The starting design was an 87-residue helical minibinder that rested its first and third helices against a 3-hydroxyacyl-[acyl-carrier-protein] dehydratase from Bdellovibrionota. All structures and changes in binding described here were computed, not measured.

Target sequence: MIECHPPFDIDVIQKVLPHRYPFLLVDKVLEMDLHSHIHAVKNVTISDPVFQGHFPGNPVLPGVIIIEGLAQASAILGRLSFGGDGSSILLTEISQARFRRKVIPGDTLNYQVKIIKQRKEFFWFEGSAKVSGEVAAFVKFSAYMN

Starting binder sequence: GSSSSLSSSERVRLFVEYATPAEKIEREYREARARGDRKRMRELIEEGLGIAAKAREKMGEESFRQLVLPYEKKHRRMREELEREEQ

In silico complex, binder last:
Amino acid sequence: MIECHPPFDIDVIQKVLPHRYPFLLVDKVLEMDLHSHIHAVKNVTISDPVFQGHFPGNPVLPGVIIIEGLAQASAILGRLSFGGDGSSILLTEISQARFRRKVIPGDTLNYQVKIIKQRKEFFWFEGSAKVSGEVAAFVKFSAYMN
Amino acid sequence: GSSSSLSSSERVRLFVEYATPAEKIEREYREARARGDRKRMRELIEEGLGIAAKAREKMGEESFRQLVLPYEKKHRRMREELEREEQ
Repeated sequence: MIECHPPFDIDVIQKVLPHRYPFLLVDKVLEMDLHSHIHAVKNVTISDPVFQGHFPGNPVLPGVIIIEGLAQASAILGRLSFGGDGSSILLTEISQARFRRKVIPGDTLNYQVKIIKQRKEFFWFEGSAKVSGEVAAFVKFSAYMN
Repeated sequence: GSSSSLSSSERVRLFVEYATPAEKIEREYREARARGDRKRMRELIEEGLGIAAKAREKMGEESFRQLVLPYEKKHRRMREELEREEQ
């Protein structure tokens, strides 16, 4: 018998998502309303291998990695809400992305993602990433998930 | 807590108990197929169909249709394909 209560930890996340280190970018799900929205967390640490290259001596989390974290949170929400056969989890479009501050080791990203629209296997999302209540990114994107 | 948290908790439990292991069957089947291990392929099909049988007893029809039925269909197709190749 498996007991699964929020907040959902990495053991649960790894059973829902196929992503693994170093490309698993969600640490915890604090809250989720099926078919609607998810609040997830990523702790950004100096040990993240991306900081070896981005940038030597000046670690800054790439904006595209923030987008990927939002996409992974959206995949958790979508897979749990609608099911499917798990064969694909693919970003299809990023229609808007705005980055308002740097994200660095020591920051905790709070992802909030909403389903805006769904048609068959296609999903449209709006997501924000906040650090200490301050917006770091706002993204509108779509995905194909089955 | 909130009612959304309780609903999410049950959905996560069902997913982790039935969908996750059903999906793992497919990955392991692809690996066995790649190395020509037909005995392992048959074992995995039987295991996957067994997961679906248990899930059918343990959840409502809508949850089964969303979380498990897609995998059961894939596992049945895998069995049919393997049986054809063995004829």

Along helix 1, the binder's R11, V12 and F15 covered a largely nonpolar patch around target C4, F8, V16, L34 and L80, while its E23 formed a salt bridge with target R79. From helix 3, binder Q66, P70, Y71 and K74 met the target loop at G84 and D85. This design was the first baseline, and each round mutated the best design available at that point.

Round 1 introduced S8A and T20S, which were predicted to improve binding. Binder position 8 exchanged a hydrogen bond to the backbone of target M32 for packing against that residue. Position 20 lost its bond to the backbone of target K15 but stayed in contact. Those bonds were apparently dispensable, though neither mutation could be credited alone. Both entered the baseline.

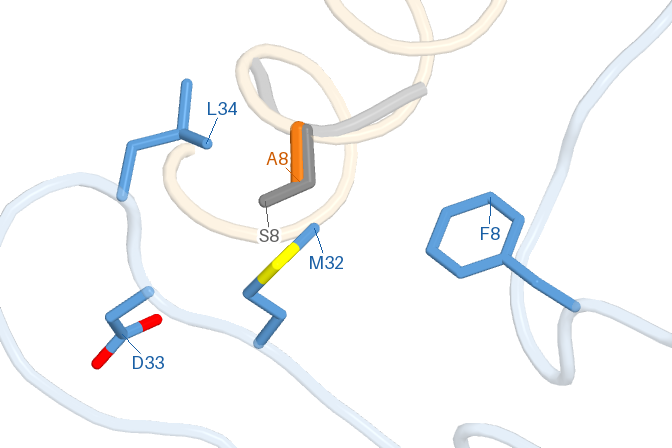
S8A beside target F8, M32 and L34, with the old side chain in gray, the new one in orange and target residues in blue. These views use one predicted model apiece and draw its polar contacts as dashes; the text goes by what most predictions agree on, which may be fewer bonds.

In round 2, R13Y and V16Y gave what was expected to be a much weaker binder. Binder R13 had lain against target M1 and I2, and binder V16 against target I2 and K15. The variant could not be placed reliably, perhaps because two aromatic rings crowded the target's N-terminal segment. It was discarded.

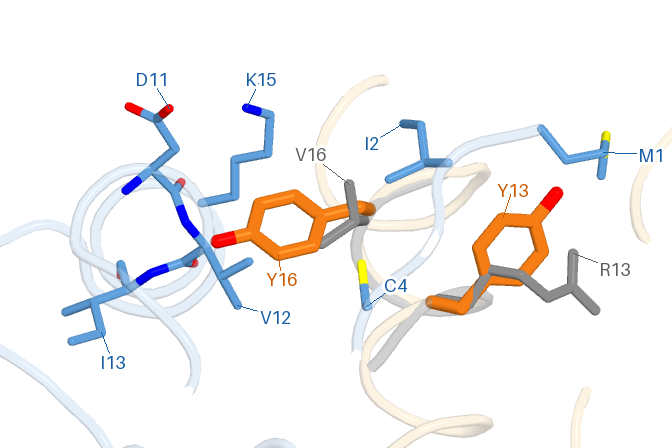
R13Y and V16Y, overlaid on the earlier pose, near target M1, I2 and K15.

Round 3 combined F15L, P70I and Y71D and was predicted to impair binding severely. No dependable pose emerged, and the baseline stood. Leucine may have underfilled the site among target V16, R79 and L80, while aspartate, replacing a tyrosine bonded to target R79, would have brought a like charge toward target D85.

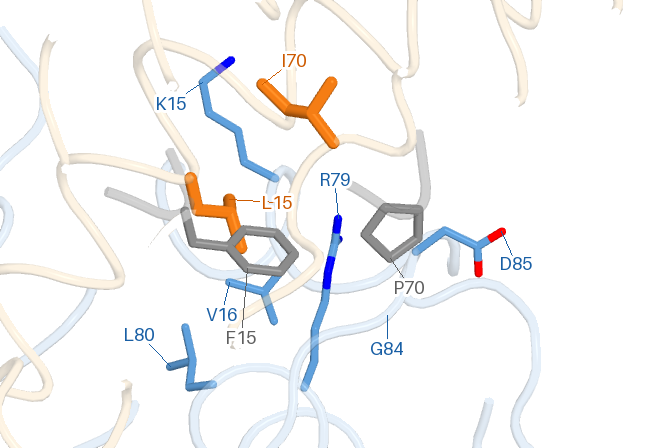
F15L and P70I with target V16, R79, L80, G84 and D85.

E17L, S20K and E23V, in round 4, were expected to weaken binding greatly and were dropped. The binder's placement became uncertain. Valine could not preserve the salt bridge to target R79, and lysine at binder position 20 would have approached the similarly charged target K15, so electrostatics offered a plausible explanation.

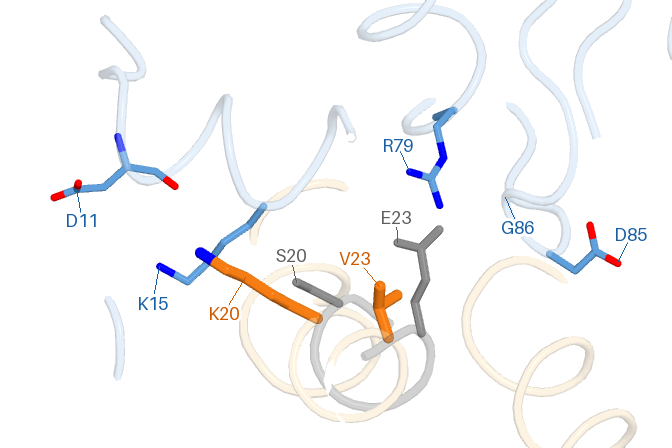
S20K and E23V, superimposed on the earlier pose, near target K15 and R79.

Round 5 paired S7I with S9L, and predicted binding fell sharply. Binder position 7 still only grazed target L34. Leucine at position 9 stayed against target H5 but lacked the serine's hydrogen bond to the backbone of target C4, and binder A8 lost contact with target M32. This end of helix 1 had probably loosened. Neither mutation was kept.

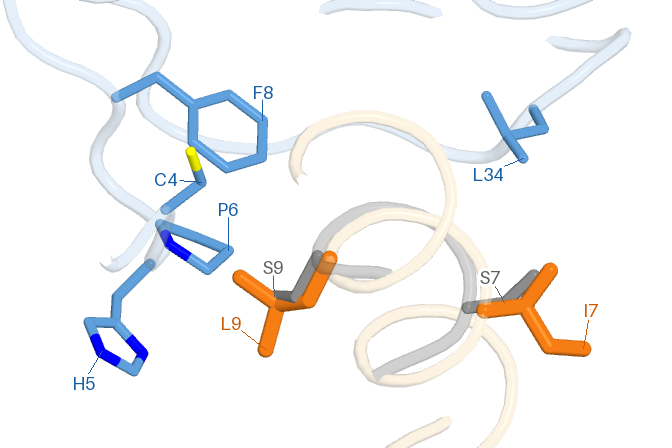
S7I and S9L beside target C4, H5 and L34.

With E23S and K74E, round 6 yielded a design expected to be a weaker binder. The salt bridges to target R79 and D85 disappeared, as did the packing of binder P70 on the latter. Removing one complementary charge and reversing another was a likely cause, and the baseline was retained.

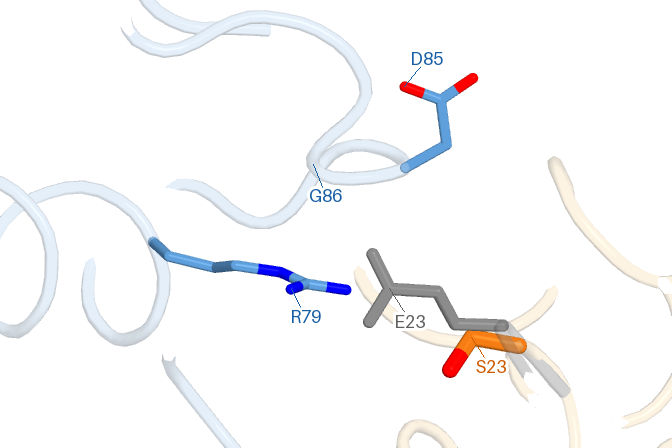
E23S near target R79, D85 and G86.

Round 7 brought F15W, A53E and Y71K, together predicted to improve binding. Tryptophan preserved the packing on target V16, R79 and L80 and added a hydrogen bond to the backbone of target K15, something an indole NH can offer and a phenyl ring cannot. Binder K71 bonded to the backbone of target G84, replacing the tyrosine's bonds to target R79 and D85, while binder E53 made no lasting contact. Elsewhere, binder R13 gained packing on target C4, and binder K74 traded its salt bridge for a hydrogen bond to target S87. The tryptophan was a plausible contributor but was not tested alone. All three mutations were carried forward.

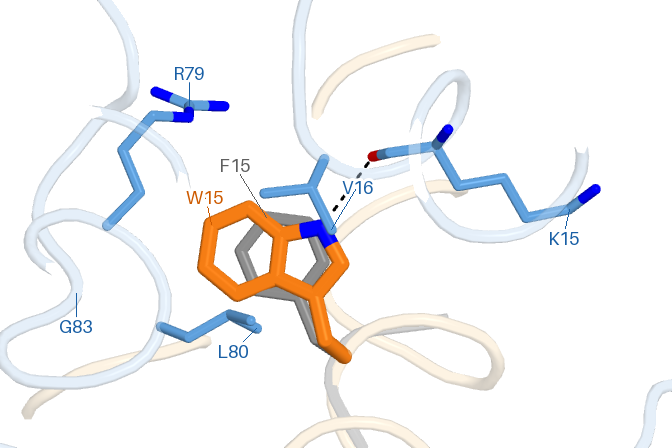
F15W among target K15, V16, R79 and L80.

R13L and K71P followed in round 8 and were predicted to impair binding greatly. Leucine extended the packing at binder position 13 from target C4 to M1 and I2 as well, but proline lost the lysine's hold on target G84 and D85. Lacking a backbone NH, it may also have distorted helix 3. The pair was set aside.

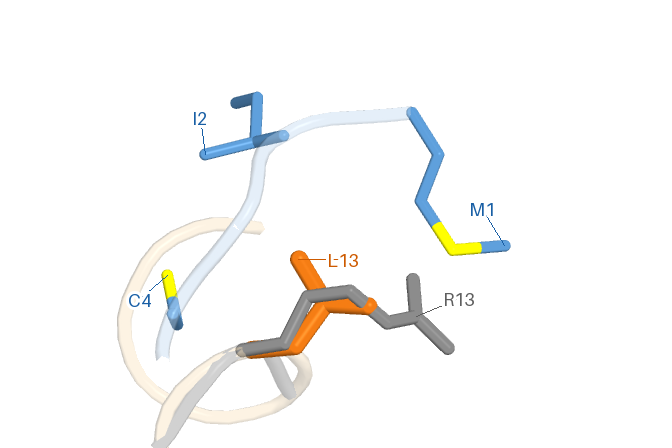
R13L beside target M1, I2 and C4.

Round 9 tested V12L, W15F and Q66S, and weaker binding was predicted. Leucine touched the same target residues as valine had. Phenylalanine gave up the bond to the backbone of target K15, and serine kept the main-chain bond to target G84 but no longer reached target F82. Either loss could have contributed, and the baseline stayed.

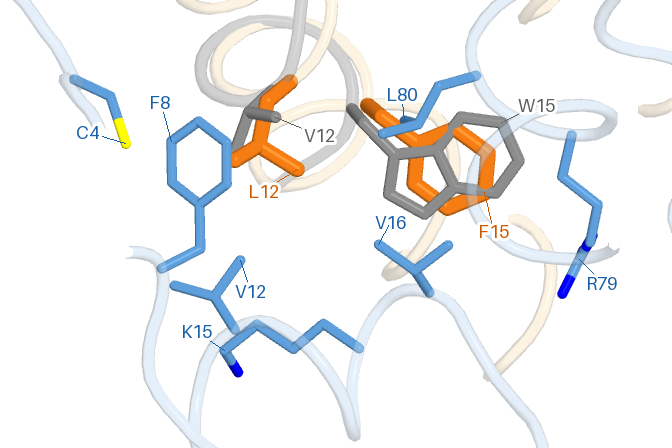
V12L and W15F against target F8, V12, K15, V16 and L80.

In round 10, S2K, R11Y and E23P were expected to make a far weaker binder. No trustworthy pose was found, and the variant was abandoned. Binder S2 had made no steady contact, so likelier causes were the removal of the arginine bonded to the backbone of target L80 and S81, and a helix-disrupting proline in place of the partner of target R79.

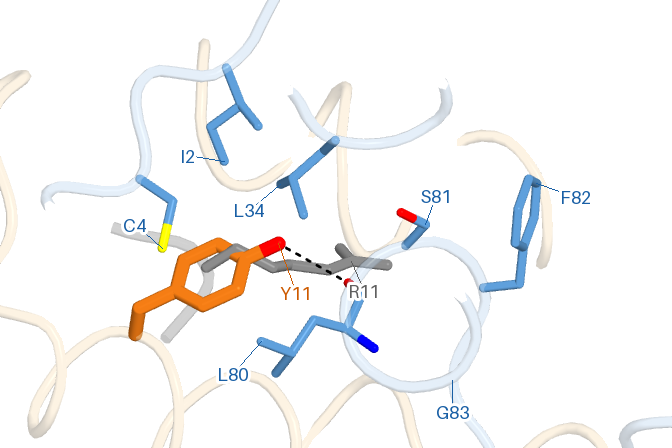
R11Y with target L34, L80 and S81.

Round 11 made S7L, K24D and I25V, giving a design expected to be a stronger binder. Leucine only brushed target L34, as serine had, and binder positions 24 and 25 had no stable target contact before or after. Binder K74 gained a hydrogen bond to the backbone of target D85, but the mutated residues' own contacts did not explain the result. This became the baseline.

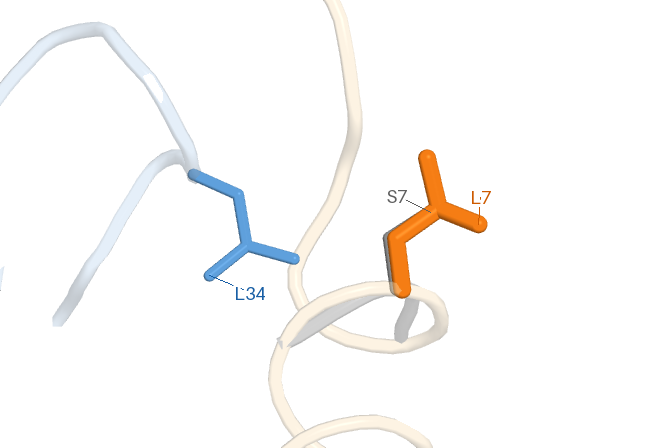
S7L next to target L34.

S3Y, R11S and R13Y, the mutations of round 12, were predicted to impair binding severely and were not retained. The complex had no well-defined arrangement. Serine was probably too short to reproduce the contacts of binder R11 with target L34, L80 and S81, although tyrosine at binder position 13 might also have fitted poorly against target C4.

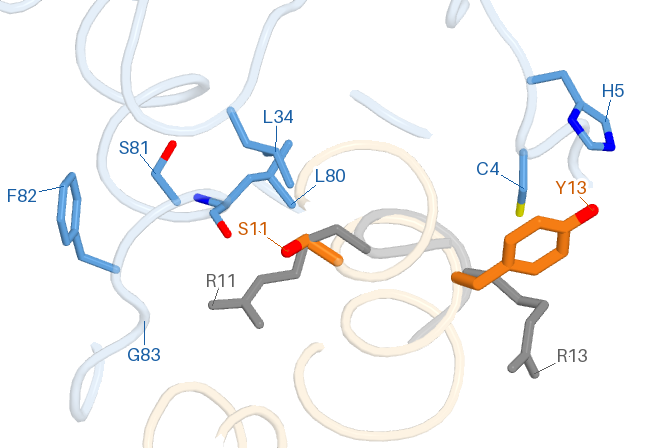
R11S and R13Y, laid onto the earlier pose, near target C4, L34, L80 and S81.

Round 13 joined S2G to R11Y, with a large predicted loss of binding. Binder position 2 remained out of contact. Tyrosine still touched target L34 but lost the packing on target L80 and the bonds to the target backbone, and binder K74 lost its bonds to target D85 and S87. The result pointed to a need for arginine, whose long stem can pack while its tip donates hydrogen bonds. The baseline was unchanged.

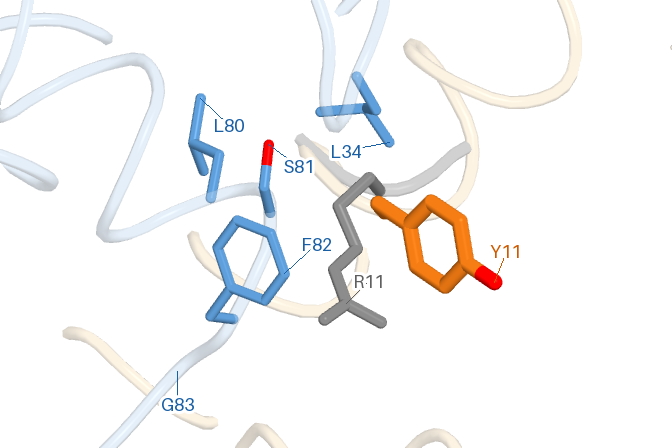
R11Y beside target L34, L80, S81 and F82.

Round 14 tried S4P, S9R and K74R, and the variant was expected to bind much more weakly. Proline gained contact with target D33, but binder R9 merely lay against target C4 and H5, where serine had made hydrogen bonds. Binder R74 formed a salt bridge with target D85 while losing the bond to target S87, and binder K71 slipped off target D85. The new contacts apparently did not repay these losses, and nothing was carried forward.

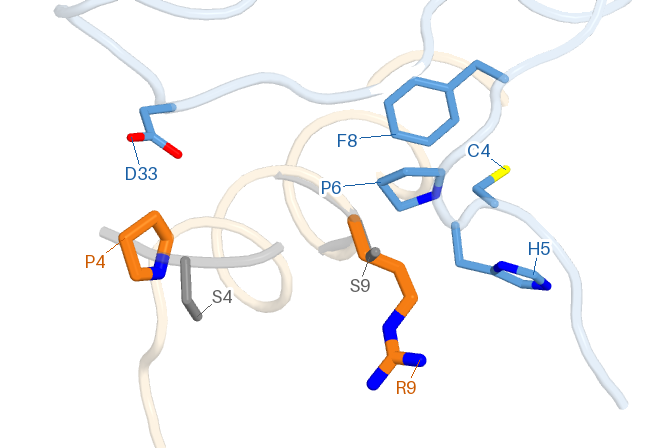
S4P and S9R near target C4, H5 and D33.

For L67S and K71R, in round 15, the prediction was a steep decline in binding. Serine lost the leucine's faint contact with the target. Arginine kept the bond to target G84 but brought its charge close to target R79. Binder Q66 left target F82 and shifted its backbone bond from target G84 to G83, while binder R11 lost its bond to target S81. Repulsion or poorer support for helix 3 might have been responsible, and both mutations were rejected.

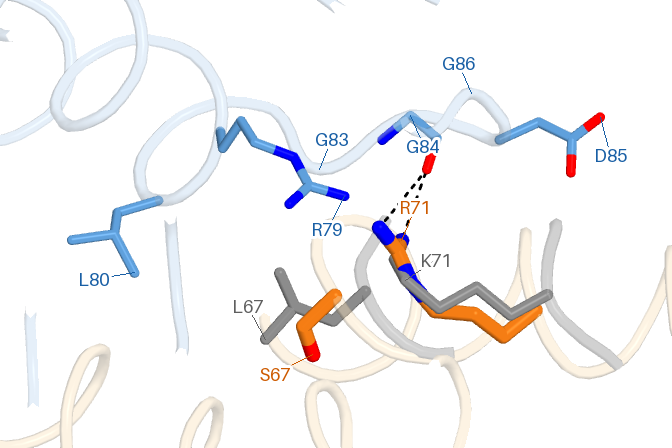
L67S and K71R beside target R79, L80, G83 and G84.

Round 16 combined S9G, V16L and K74E, which were predicted to impair binding. Glycine lost the hydrogen bonds to target C4 and H5, and leucine kept contact with target K15 but not I2. Glutamate disengaged from the loop, plausibly repelled by target D85. The losses were too dispersed to assign to one mutation, and the baseline held.

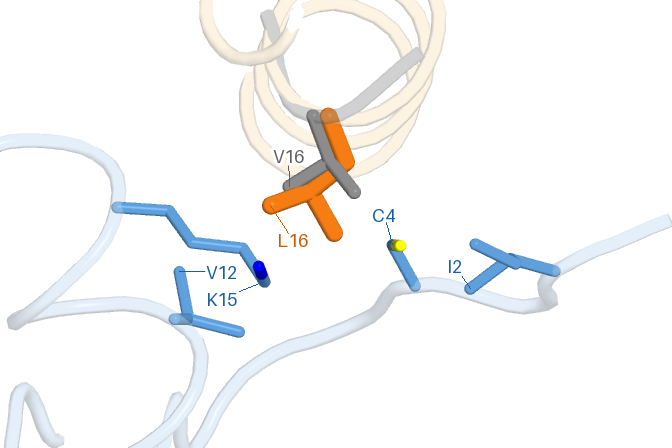
V16L among target I2, C4, V12 and K15.

In round 17, V12S and V16L produced what was expected to be a far weaker binder. Binder V12 had nestled among target C4, F8, V12 and L80, of which serine retained only F8. Binder L16 reached target C4 and V12, but binder S9 lost its bond to target H5. A small polar group probably suited this hydrophobic patch poorly. The variant was not adopted.

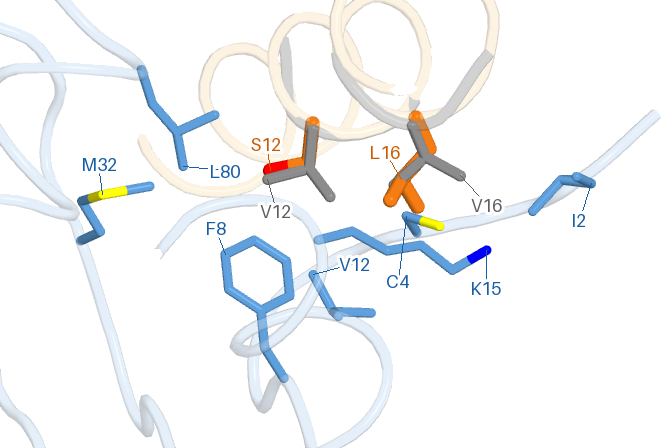
V12S and V16L against target C4, F8, V12, K15 and L80.

Round 18 introduced V12L, W15I and K74S, and predicted binding was greatly impaired. The binder found no reliable position, so the baseline remained. Isoleucine lacked the tryptophan's broad face and its hydrogen-bond donor, while serine was probably too short to replace binder K74 at target D85 and S87.

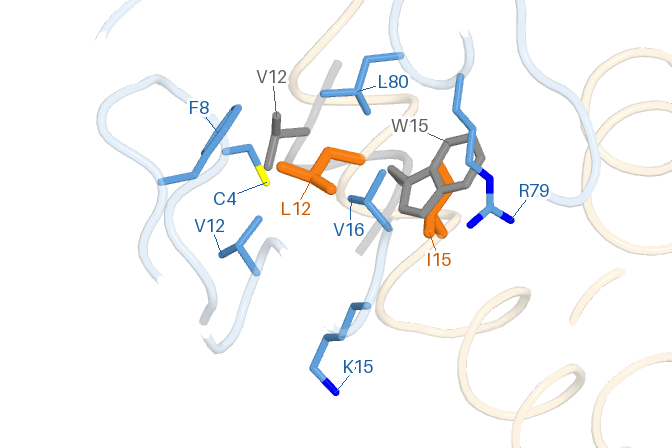
V12L and W15I with target F8, K15, V16, R79 and L80.

The best design overall came from round 11. It carried S7L, S8A, F15W, T20S, K24D, I25V, A53E and Y71K, had a confidently modelled interface, and was expected to be a much stronger binder than the starting design.

Final binder sequence: GSSSSLLASERVRLWVEYASPAEDVEREYREARARGDRKRMRELIEEGLGIAEKAREKMGEESFRQLVLPKEKKHRRMREELEREEQ

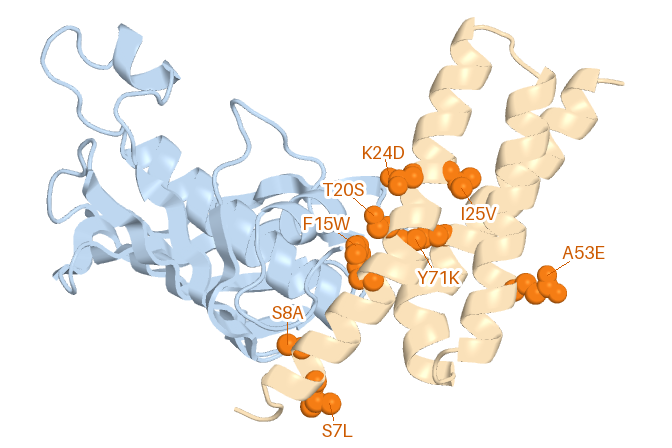
The whole final complex, with the target in pale blue, the binder in pale orange and side chains that differ from the start as orange spheres.

On helix 1, the predictions favored nonpolar packing bordered by hydrogen bonds to the target's backbone. That meant a compact hydrophobic valine at binder position 12, tryptophan at 15 to pack and donate a hydrogen bond, arginine at 11 to reach target L80 and S81, and serine at 9 to engage target C4 and H5. Small side chains at binder positions 8, 16 and 20 completed this face, along with glutamate at 23 opposite target R79. On helix 3, they favored glutamine at 66 and lysines at 71 and 74, with proline retained at 70, along the target segment from F82 to S87.

Because mutations always came in groups, these preferences remained inferences. The changes to avoid, as the predictions suggested, were replacing binder S9 or R11, making position 12 polar, shrinking position 15, placing tyrosine at 13 or 16, introducing proline at 23 or 71, and setting like charges beside target K15, R79 or D85.